# Mutating a minibinder against a bacterial nucleotidyltransferase domain

The target is a nucleotidyltransferase domain-containing protein from Hyphomicrobiales, possibly just one domain of it. Its binding site spans a largely hydrophobic helix, a strand and the loop that follows.

Target sequence: MQKHELIERLRQLRPDLAAEGVEHLYLYGSRARQDNRADSDVDLLVDFAPTLQPSILNLIGVEHIVGDDIGLVAHARPRDGLRDDFSARIAAEIIEVF

Starting design, a helical minibinder of 93 residues: SEEEEEEEEEIEKKEKALEGNAEKIAEWILKKIYRHVKRIQEEFDSDEAERMKKQADKILEKVGKAIKEAKKNGKPKKLTRKEFLKILKKLLQ

Modelled complex:
């Protein structure tokens, strides 16, 4: 799947992801850098709505919604609370999907 | 007799299929929880890591009840992952 097609499909999932409390979605990792294999996972960062305290169930819900639609394994992580060194390492590759 | 035996066997198959389906979804949830807990130490600060661990413990406490609730809902029906997550979220409210 081409990067622009992946981003477009992720944008189309916004209503379903909003039901899980997602306010903003970011792509990072090999698919954002375009050095991925065809079967590479989809690495996502998530901003949840400010009134929602995110849970592991919300992350699993996001991973399921994306994985079910796209047919690739998705990994979702909250953007808030990441260690500073990890955040710095991926800062140049992050793409705001919505 | 023979017709009754076939009917009972079909009911048993549907009940076992629903039980296996709910247990497979629970296994999928447990694997996902484990993966998130394992990666917390590598990627998150200590306050967020502790919060997620406490959430994981609460979710684990409710998985058994969620399976029982899924089985109680009457006629055999294939449970979806989305439906199971919804049951878990209700139990955690």
């Amino acid at each position: 799947m081409q990067k622009h097609e992946l981003i477009e499909r992720l944008r189309q999932l916004r209503p379903d992801l909003a039901a899980e409390g997602v306010e903003h979605l970011y792509l990072y990792g090999s698919r954002a850098r375009q050095d991925n294999r065809a079967d590479s996972d989809v690495d996502l960062l998530v901003d949840f709505a400010p009134t929602l305290q995110p849970s592991i169930l919300n992350l699993i819900g996001v991973e399921h919604i994306v994985g079910d639609d796209i047919g690739l394994v998705a990994h979702a992580r909250p953007r808030d609370g990441l260690r500073d060194d990890f955040s710095a390492r991926i800062a140049a590759e992050i793409i705001e999907v919505f | 007799s023979e017709e009754e035996e076939e009917e009972e066997e079909e009911i048993e198959k549907k009940e076992k299929a629903l039980e296996g389906n709910a247990e497979k979804i629970a296994e999928w949830i447990l694997k996902k929880i484990y993966r998130h807990v394992k990666r917390i130490q590598e990627e998150f600060d200590s306050d967020e890591a502790e919060r997620m661990k406490k959430q994981a413990d609460k979710i684990l406490e409710k998985v058994g009840k969620a399976i029982k609730e899924a089985k109680k809902n009457g006629k055999p029906k294939k449970l979806t992952r989305k439906e199971f997550l919804k049951i878990l979220k209700k139990l955690l409210q």

Every structure and outcome here comes from computation, and no affinity has been measured. Each trial mutates the best design so far, called the template. Residues belong to the binder unless labelled as the target's.

## Trial 1: Position 59

We begin with asparagine in place of Ile59, which rests against target Leu57 from the second helix. Versus the template, the variant is predicted to bind far worse. Asn59 still reaches that leucine, but Met52 loses target Ile56. A polar amide is probably a poor partner for this greasy surface.

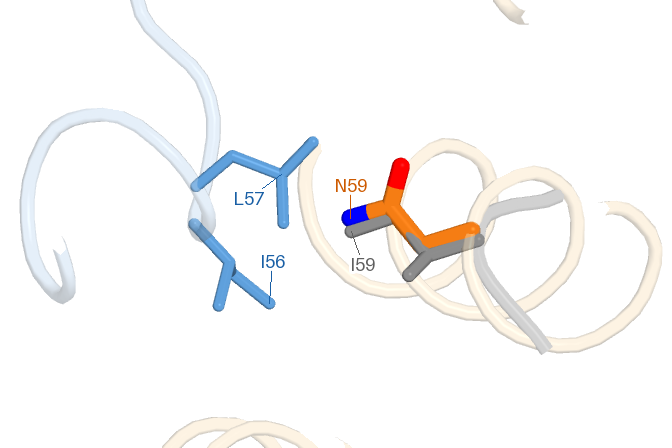
Asparagine in place of Ile59 near target Ile56 and Leu57, with the old side chain gray, the new one orange and target residues blue. Dashes in these pictures mark polar contacts in a single prediction; only those that persist from model to model count as bonds in the text.

## Trial 2: Position 48

Next comes aspartate in place of Glu48, a second-helix residue with no steady target contact. The modelled variant seems to bind about as strongly as the template. Asp48 only grazes target Gly81, so shortening the acid apparently matters little. The template stays.

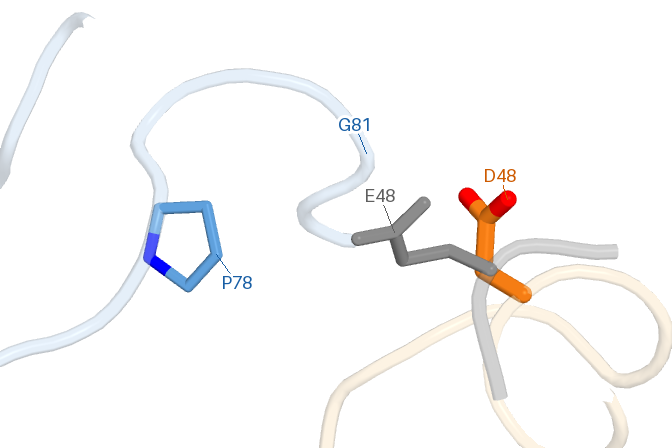
Aspartate in place of Glu48, with target Pro78 and Gly81.

## Trial 3: Position 88

This trial puts lysine in place of Leu88, which meets target Leu57 from the third helix. The model reports greatly impaired binding and finds no convincing arrangement of the complex. The likely cost is bringing a charge into a hydrophobic contact.

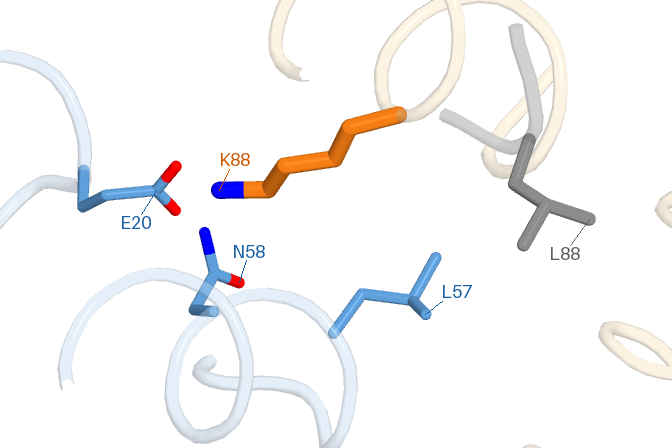
Lysine in place of Leu88, overlaid on the earlier pose, with target Glu20, Leu57 and Asn58.

## Trial 4: Position 56

Here we have tyrosine in place of Ala56, which brushes target Ile56 from the second helix. The predicted complex is less stable than the template's. Tyr56 makes no lasting target contact, although Ile33 gains target Ile56 and Ile60. The ring may be too bulky for this spot.

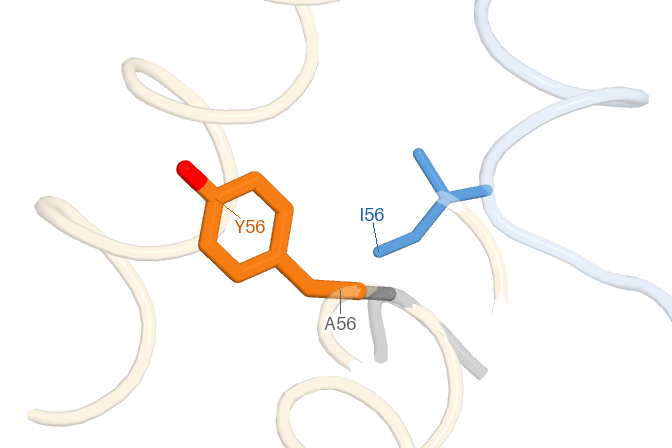
Tyrosine in place of Ala56, with target Ile56.

## Trial 5: Positions 32 and 44

This variant has asparagine in place of Lys32 and tryptophan in place of Phe44. Lys32, in the first helix, touches target Ile60 and forms a salt bridge with target Glu63. Phe44, in a loop, nestles against target Pro78, Gly81 and Leu82.

With both applied, predicted binding drops sharply. Asn32 loses the salt bridge, though Arg35 picks it up, and Trp44 retains only target Pro78. Either mutation could be responsible.

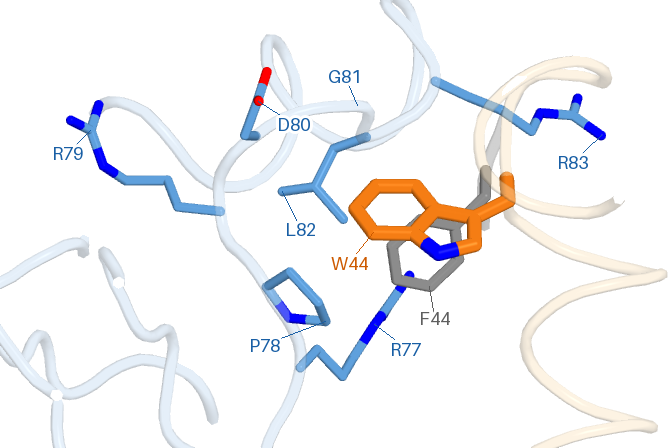
Tryptophan in place of Phe44, with target Arg77 through Arg83.

## Trial 6: Positions 28, 43 and 89

Now we have methionine in place of Trp28, aspartate in place of Glu43 and glycine in place of Lys89. Trp28 covers target Ile60 and His64. Glu43 pairs with target Arg77 and bonds backbone to backbone with target Arg83. Lys89 pairs with target Glu20 and leans on target Leu57.

The prediction is unfavorable. Asp43 keeps the polar interactions, but Met28 has no steady contact and Gly89 loses the salt bridge and most of its packing. Reduced coverage of the target's helix is a plausible cause.

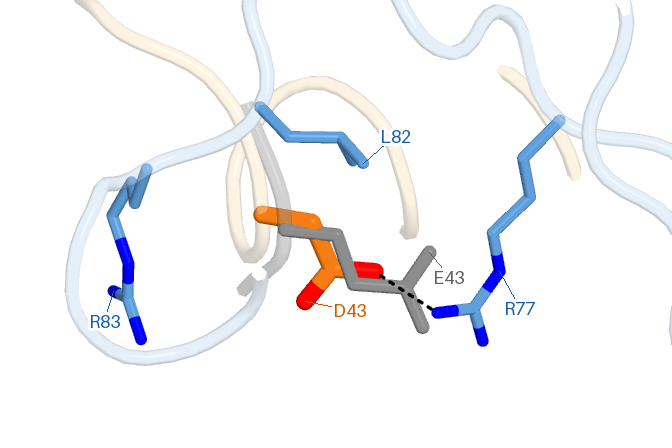
Aspartate in place of Glu43, with target Arg77, Leu82 and Arg83.

## Trial 7: Position 44

This trial puts histidine in place of Phe44, the loop residue against target Pro78, Gly81 and Leu82. Versus the template, it is predicted to bind better. His44 contacts target Arg77, Gly81 and Leu82 and hydrogen-bonds to the backbone of target Pro78. A smaller, polar ring may suit the loop's exposed backbone. This becomes the template.

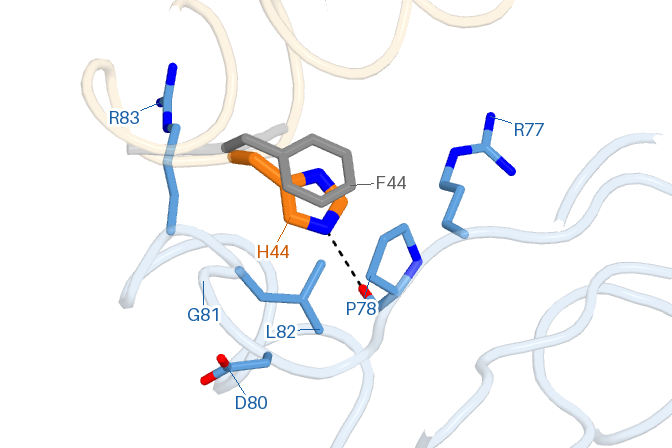
Histidine in place of Phe44, with target Arg77, Pro78 and Asp80 through Arg83.

## Trial 8: Position 44

Next is methionine in place of His44, which lies along the target's loop and bonds to its backbone. The modelled variant seems to bind about as strongly as the template. Met44 packs against target Pro78, Gly81 and Leu82 without the hydrogen bond, so that bond alone is unlikely to explain histidine's advantage over phenylalanine. His44 stays.

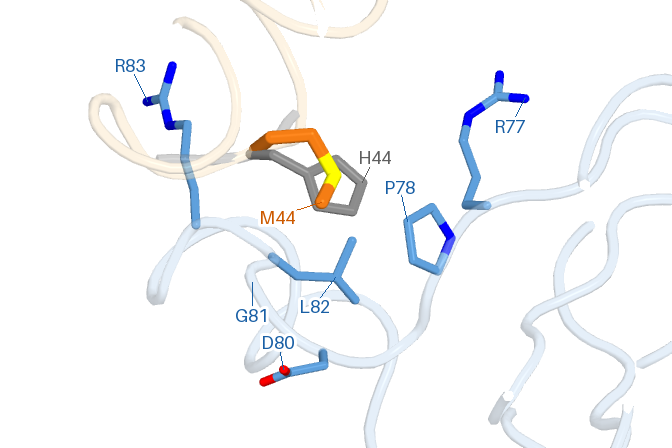
Methionine in place of His44, with target Arg77, Pro78 and Asp80 through Arg83.

## Trial 9: Positions 44 and 89

We pair aspartate in place of His44, on the target's loop, with glutamine in place of Lys89, the partner of target Glu20 and Leu57. The model reports essentially unaltered binding.

The binder shifts, leaving Asp44 just grazing target Arg83, while Gln89 keeps only target Leu57. Arg35 finds target Asp41 and Val73, which may offset the losses. Neither mutation is kept.

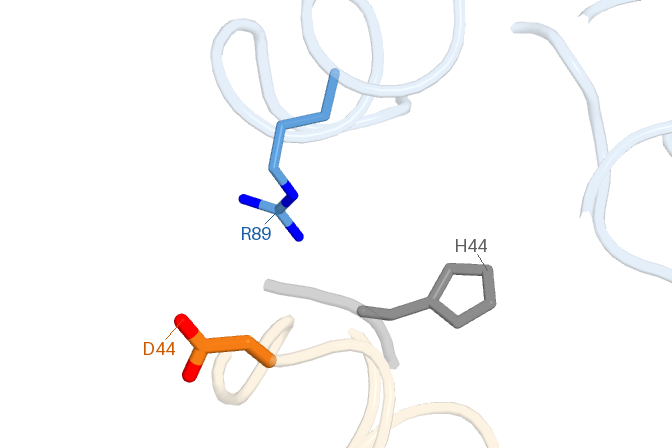
Aspartate in place of His44, with the old binder overlaid on the new pose and target Arg89 drawn.

## Trial 10: Positions 8 and 39

The first helix receives leucine in place of Glu8, which has no steady target contact, and leucine in place of Arg39, whose positive charge sits near target Arg77. The predicted complex is about as stable as the template's. Neither leucine engages the target, suggesting that removing the like charge is not enough. The template stays.

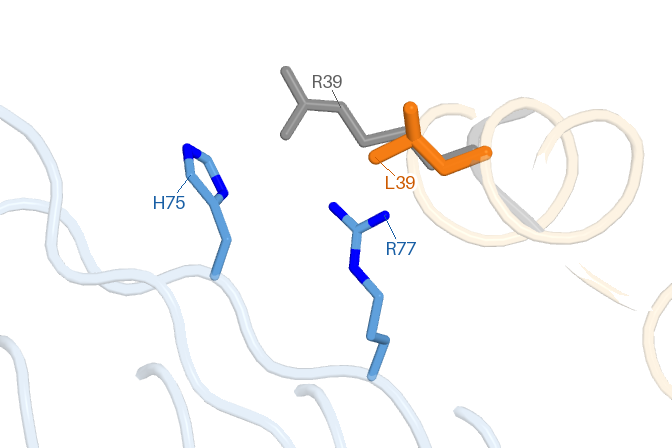
Leucine in place of Arg39, with target His75 and Arg77.

## Trial 11: Position 9

Here we have lysine in place of Glu9, a first-helix residue off the interface. With it applied, predicted binding stays about flat. Lys9 is also out of contact, which likely explains why the charge reversal matters little. It is not kept.

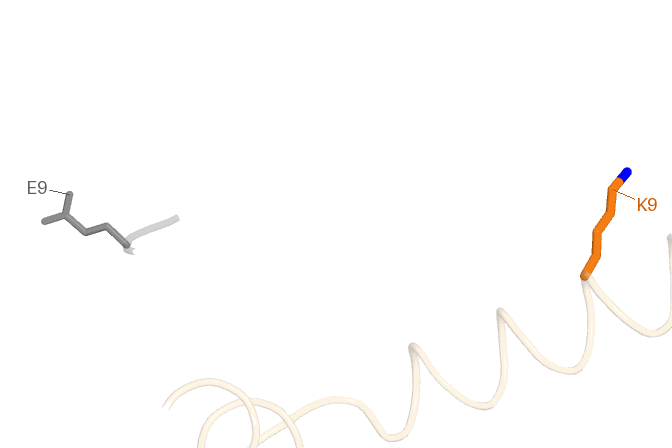
Lysine in place of Glu9, with the old binder overlaid on the new pose and no target residue close enough to draw.

## Trial 12: Positions 36, 42 and 92

This variant has asparagine in place of His36, lysine in place of Glu42 and tyrosine in place of Leu92. His36 touches target Ile56 and Leu59 and hydrogen-bonds to target Glu63. Glu42 has a backbone hydrogen bond with target Arg83, and Leu92, ending the third helix, skims target Leu57.

The prediction is favorable. Asn36 and Lys42 preserve those hydrogen bonds, Tyr92 settles against target Ser55, and His44 adds a bond to the backbone of target Asp80. The added contacts may help, but no single mutation can be credited. All three join the template.

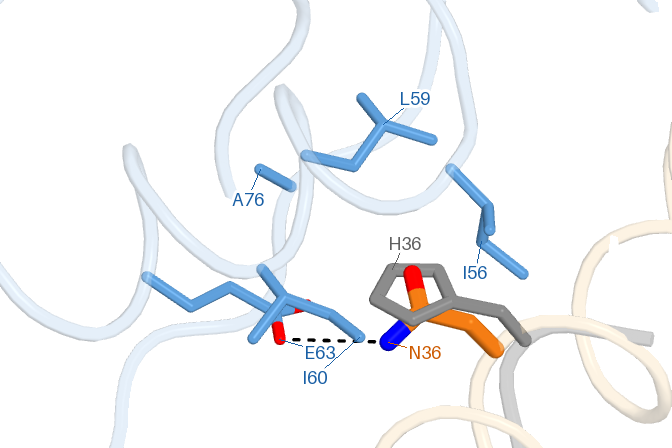
Asparagine in place of His36, with target Ile56, Leu59, Ile60, Glu63 and Ala76.

## Trial 13: Positions 36, 43 and 59

Next come glutamine in place of Asn36, proline in place of Glu43 and alanine in place of Ile59. Asn36 meets target Ile56 and Glu63, Glu43 meets target Arg77, Arg83 and Phe86, and Ile59 meets target Leu57.

Versus the template, predicted binding is far worse, with no reliable pose. Proline could distort the backbone that bonds to target Arg83, and alanine offers less hydrophobic surface, but the effects cannot be separated.

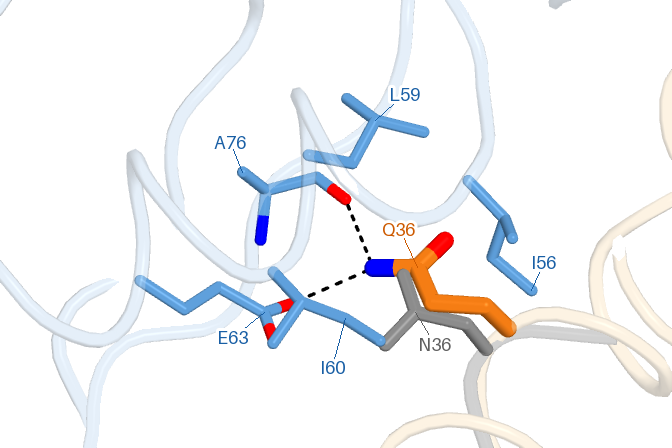
Glutamine in place of Asn36, with target Ile56, Leu59, Ile60, Glu63 and Ala76.

## Trial 14: Positions 39 and 85

We combine tyrosine in place of Arg39, now against target His75 and Arg77, with glutamine in place of Leu85, which touches target Ile60 from the third helix. The modelled variant seems to bind much less strongly, and its placement is uncertain. A polar residue facing target Ile60 is a reasonable suspect, though the tyrosine may contribute.

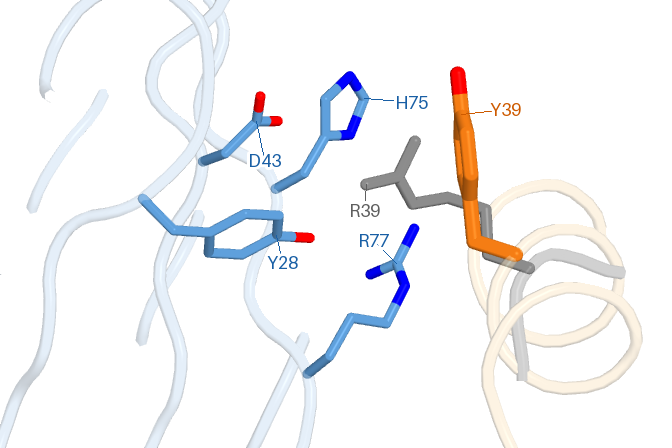
Tyrosine in place of Arg39, with target Tyr28, Asp43, His75 and Arg77.

## Trial 15: Positions 44, 81 and 88

This trial has leucine in place of His44, lysine in place of Arg81 and tyrosine in place of Leu88. The old residues touch the target's loop, His64 and Leu57, respectively. The model reports severely impaired binding and no trustworthy pose. Tyrosine might crowd target Leu57, but there are no contacts to settle the cause.

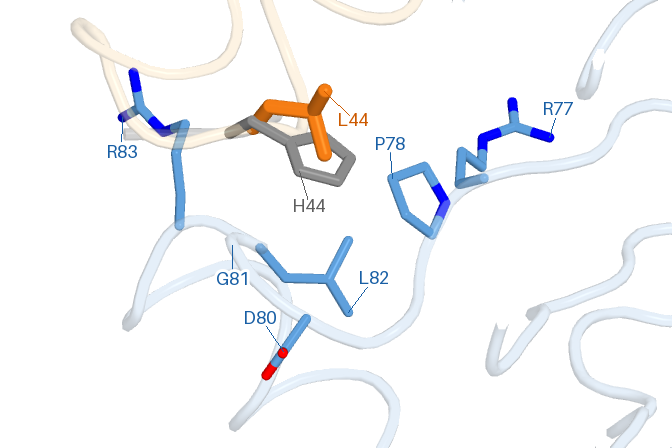
Leucine in place of His44, with target Arg77, Pro78 and Asp80 through Arg83.

## Trial 16: Positions 39 and 48

Here we have phenylalanine in place of Arg39, beside target His75 and Arg77, and methionine in place of Glu48, which lightly touches target Pro78, Asp80 and Gly81. The predicted complex is more stable than the template's.

Phe39 lies against target Arg77 and Phe86, and Met48 against target Pro78 and Asp80. Asn36 gains a hydrogen bond to target Arg77, while Glu43 loses its salt bridge there. Trading charges that face like charges for nonpolar packing probably helps, though neither mutation is tested alone. Both are kept.

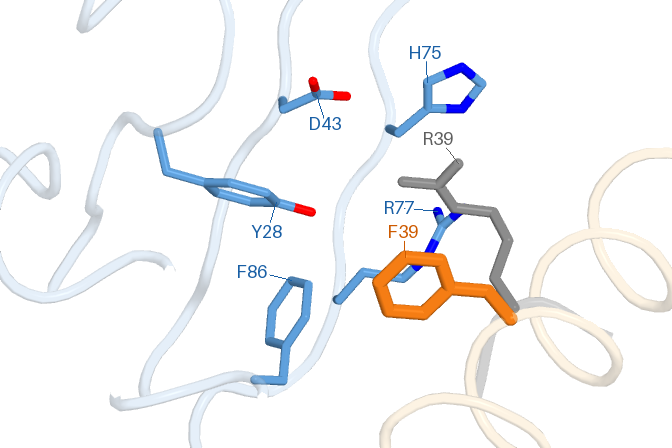
Phenylalanine in place of Arg39, with target Tyr28, Asp43, His75, Arg77 and Phe86.

## What this target wants

The best design comes from trial 16 and carries Asn36, Phe39, Lys42, His44, Met48 and Tyr92. It has a confidently modelled interface and is predicted to bind far better than the start.

Final sequence: SEEEEEEEEEIEKKEKALEGNAEKIAEWILKKIYRNVKFIQKEHDSDMAERMKKQADKILEKVGKAIKEAKKNGKPKKLTRKEFLKILKKLYQ

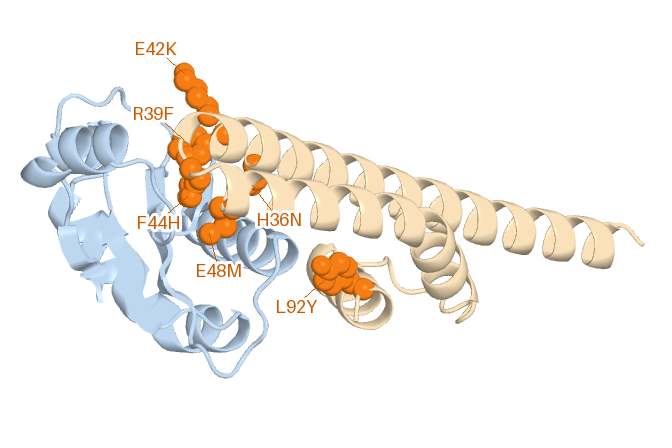
The final complex, with the target pale blue, the binder pale orange and side chains that differ from the start as orange spheres.

The predictions favor hydrophobic cover for target Ile56, Leu57 and Ile60. Ile59 and Leu88 have the clearest support, with Trp28, Ile33, Met52 and Leu85 completing the patch. At its edge, Lys32 and Asn36 supply polar partners for target Glu63. Lys89 pairs with target Glu20, though that bridge appears dispensable in a shifted pose.

Around the target's loop, the predictions favor histidine or methionine over phenylalanine at position 44, and Phe39 together with Met48. The backbone from Lys42 to Asp45 provides hydrogen bonds to target Gly81 and Arg83.

They argue against polar or charged side chains at positions 59 and 88 and a bulky ring at 56. Less certainly, since these come only in combinations, they discourage glutamine at 85, proline at 43, tryptophan at 44 and giving up Trp28.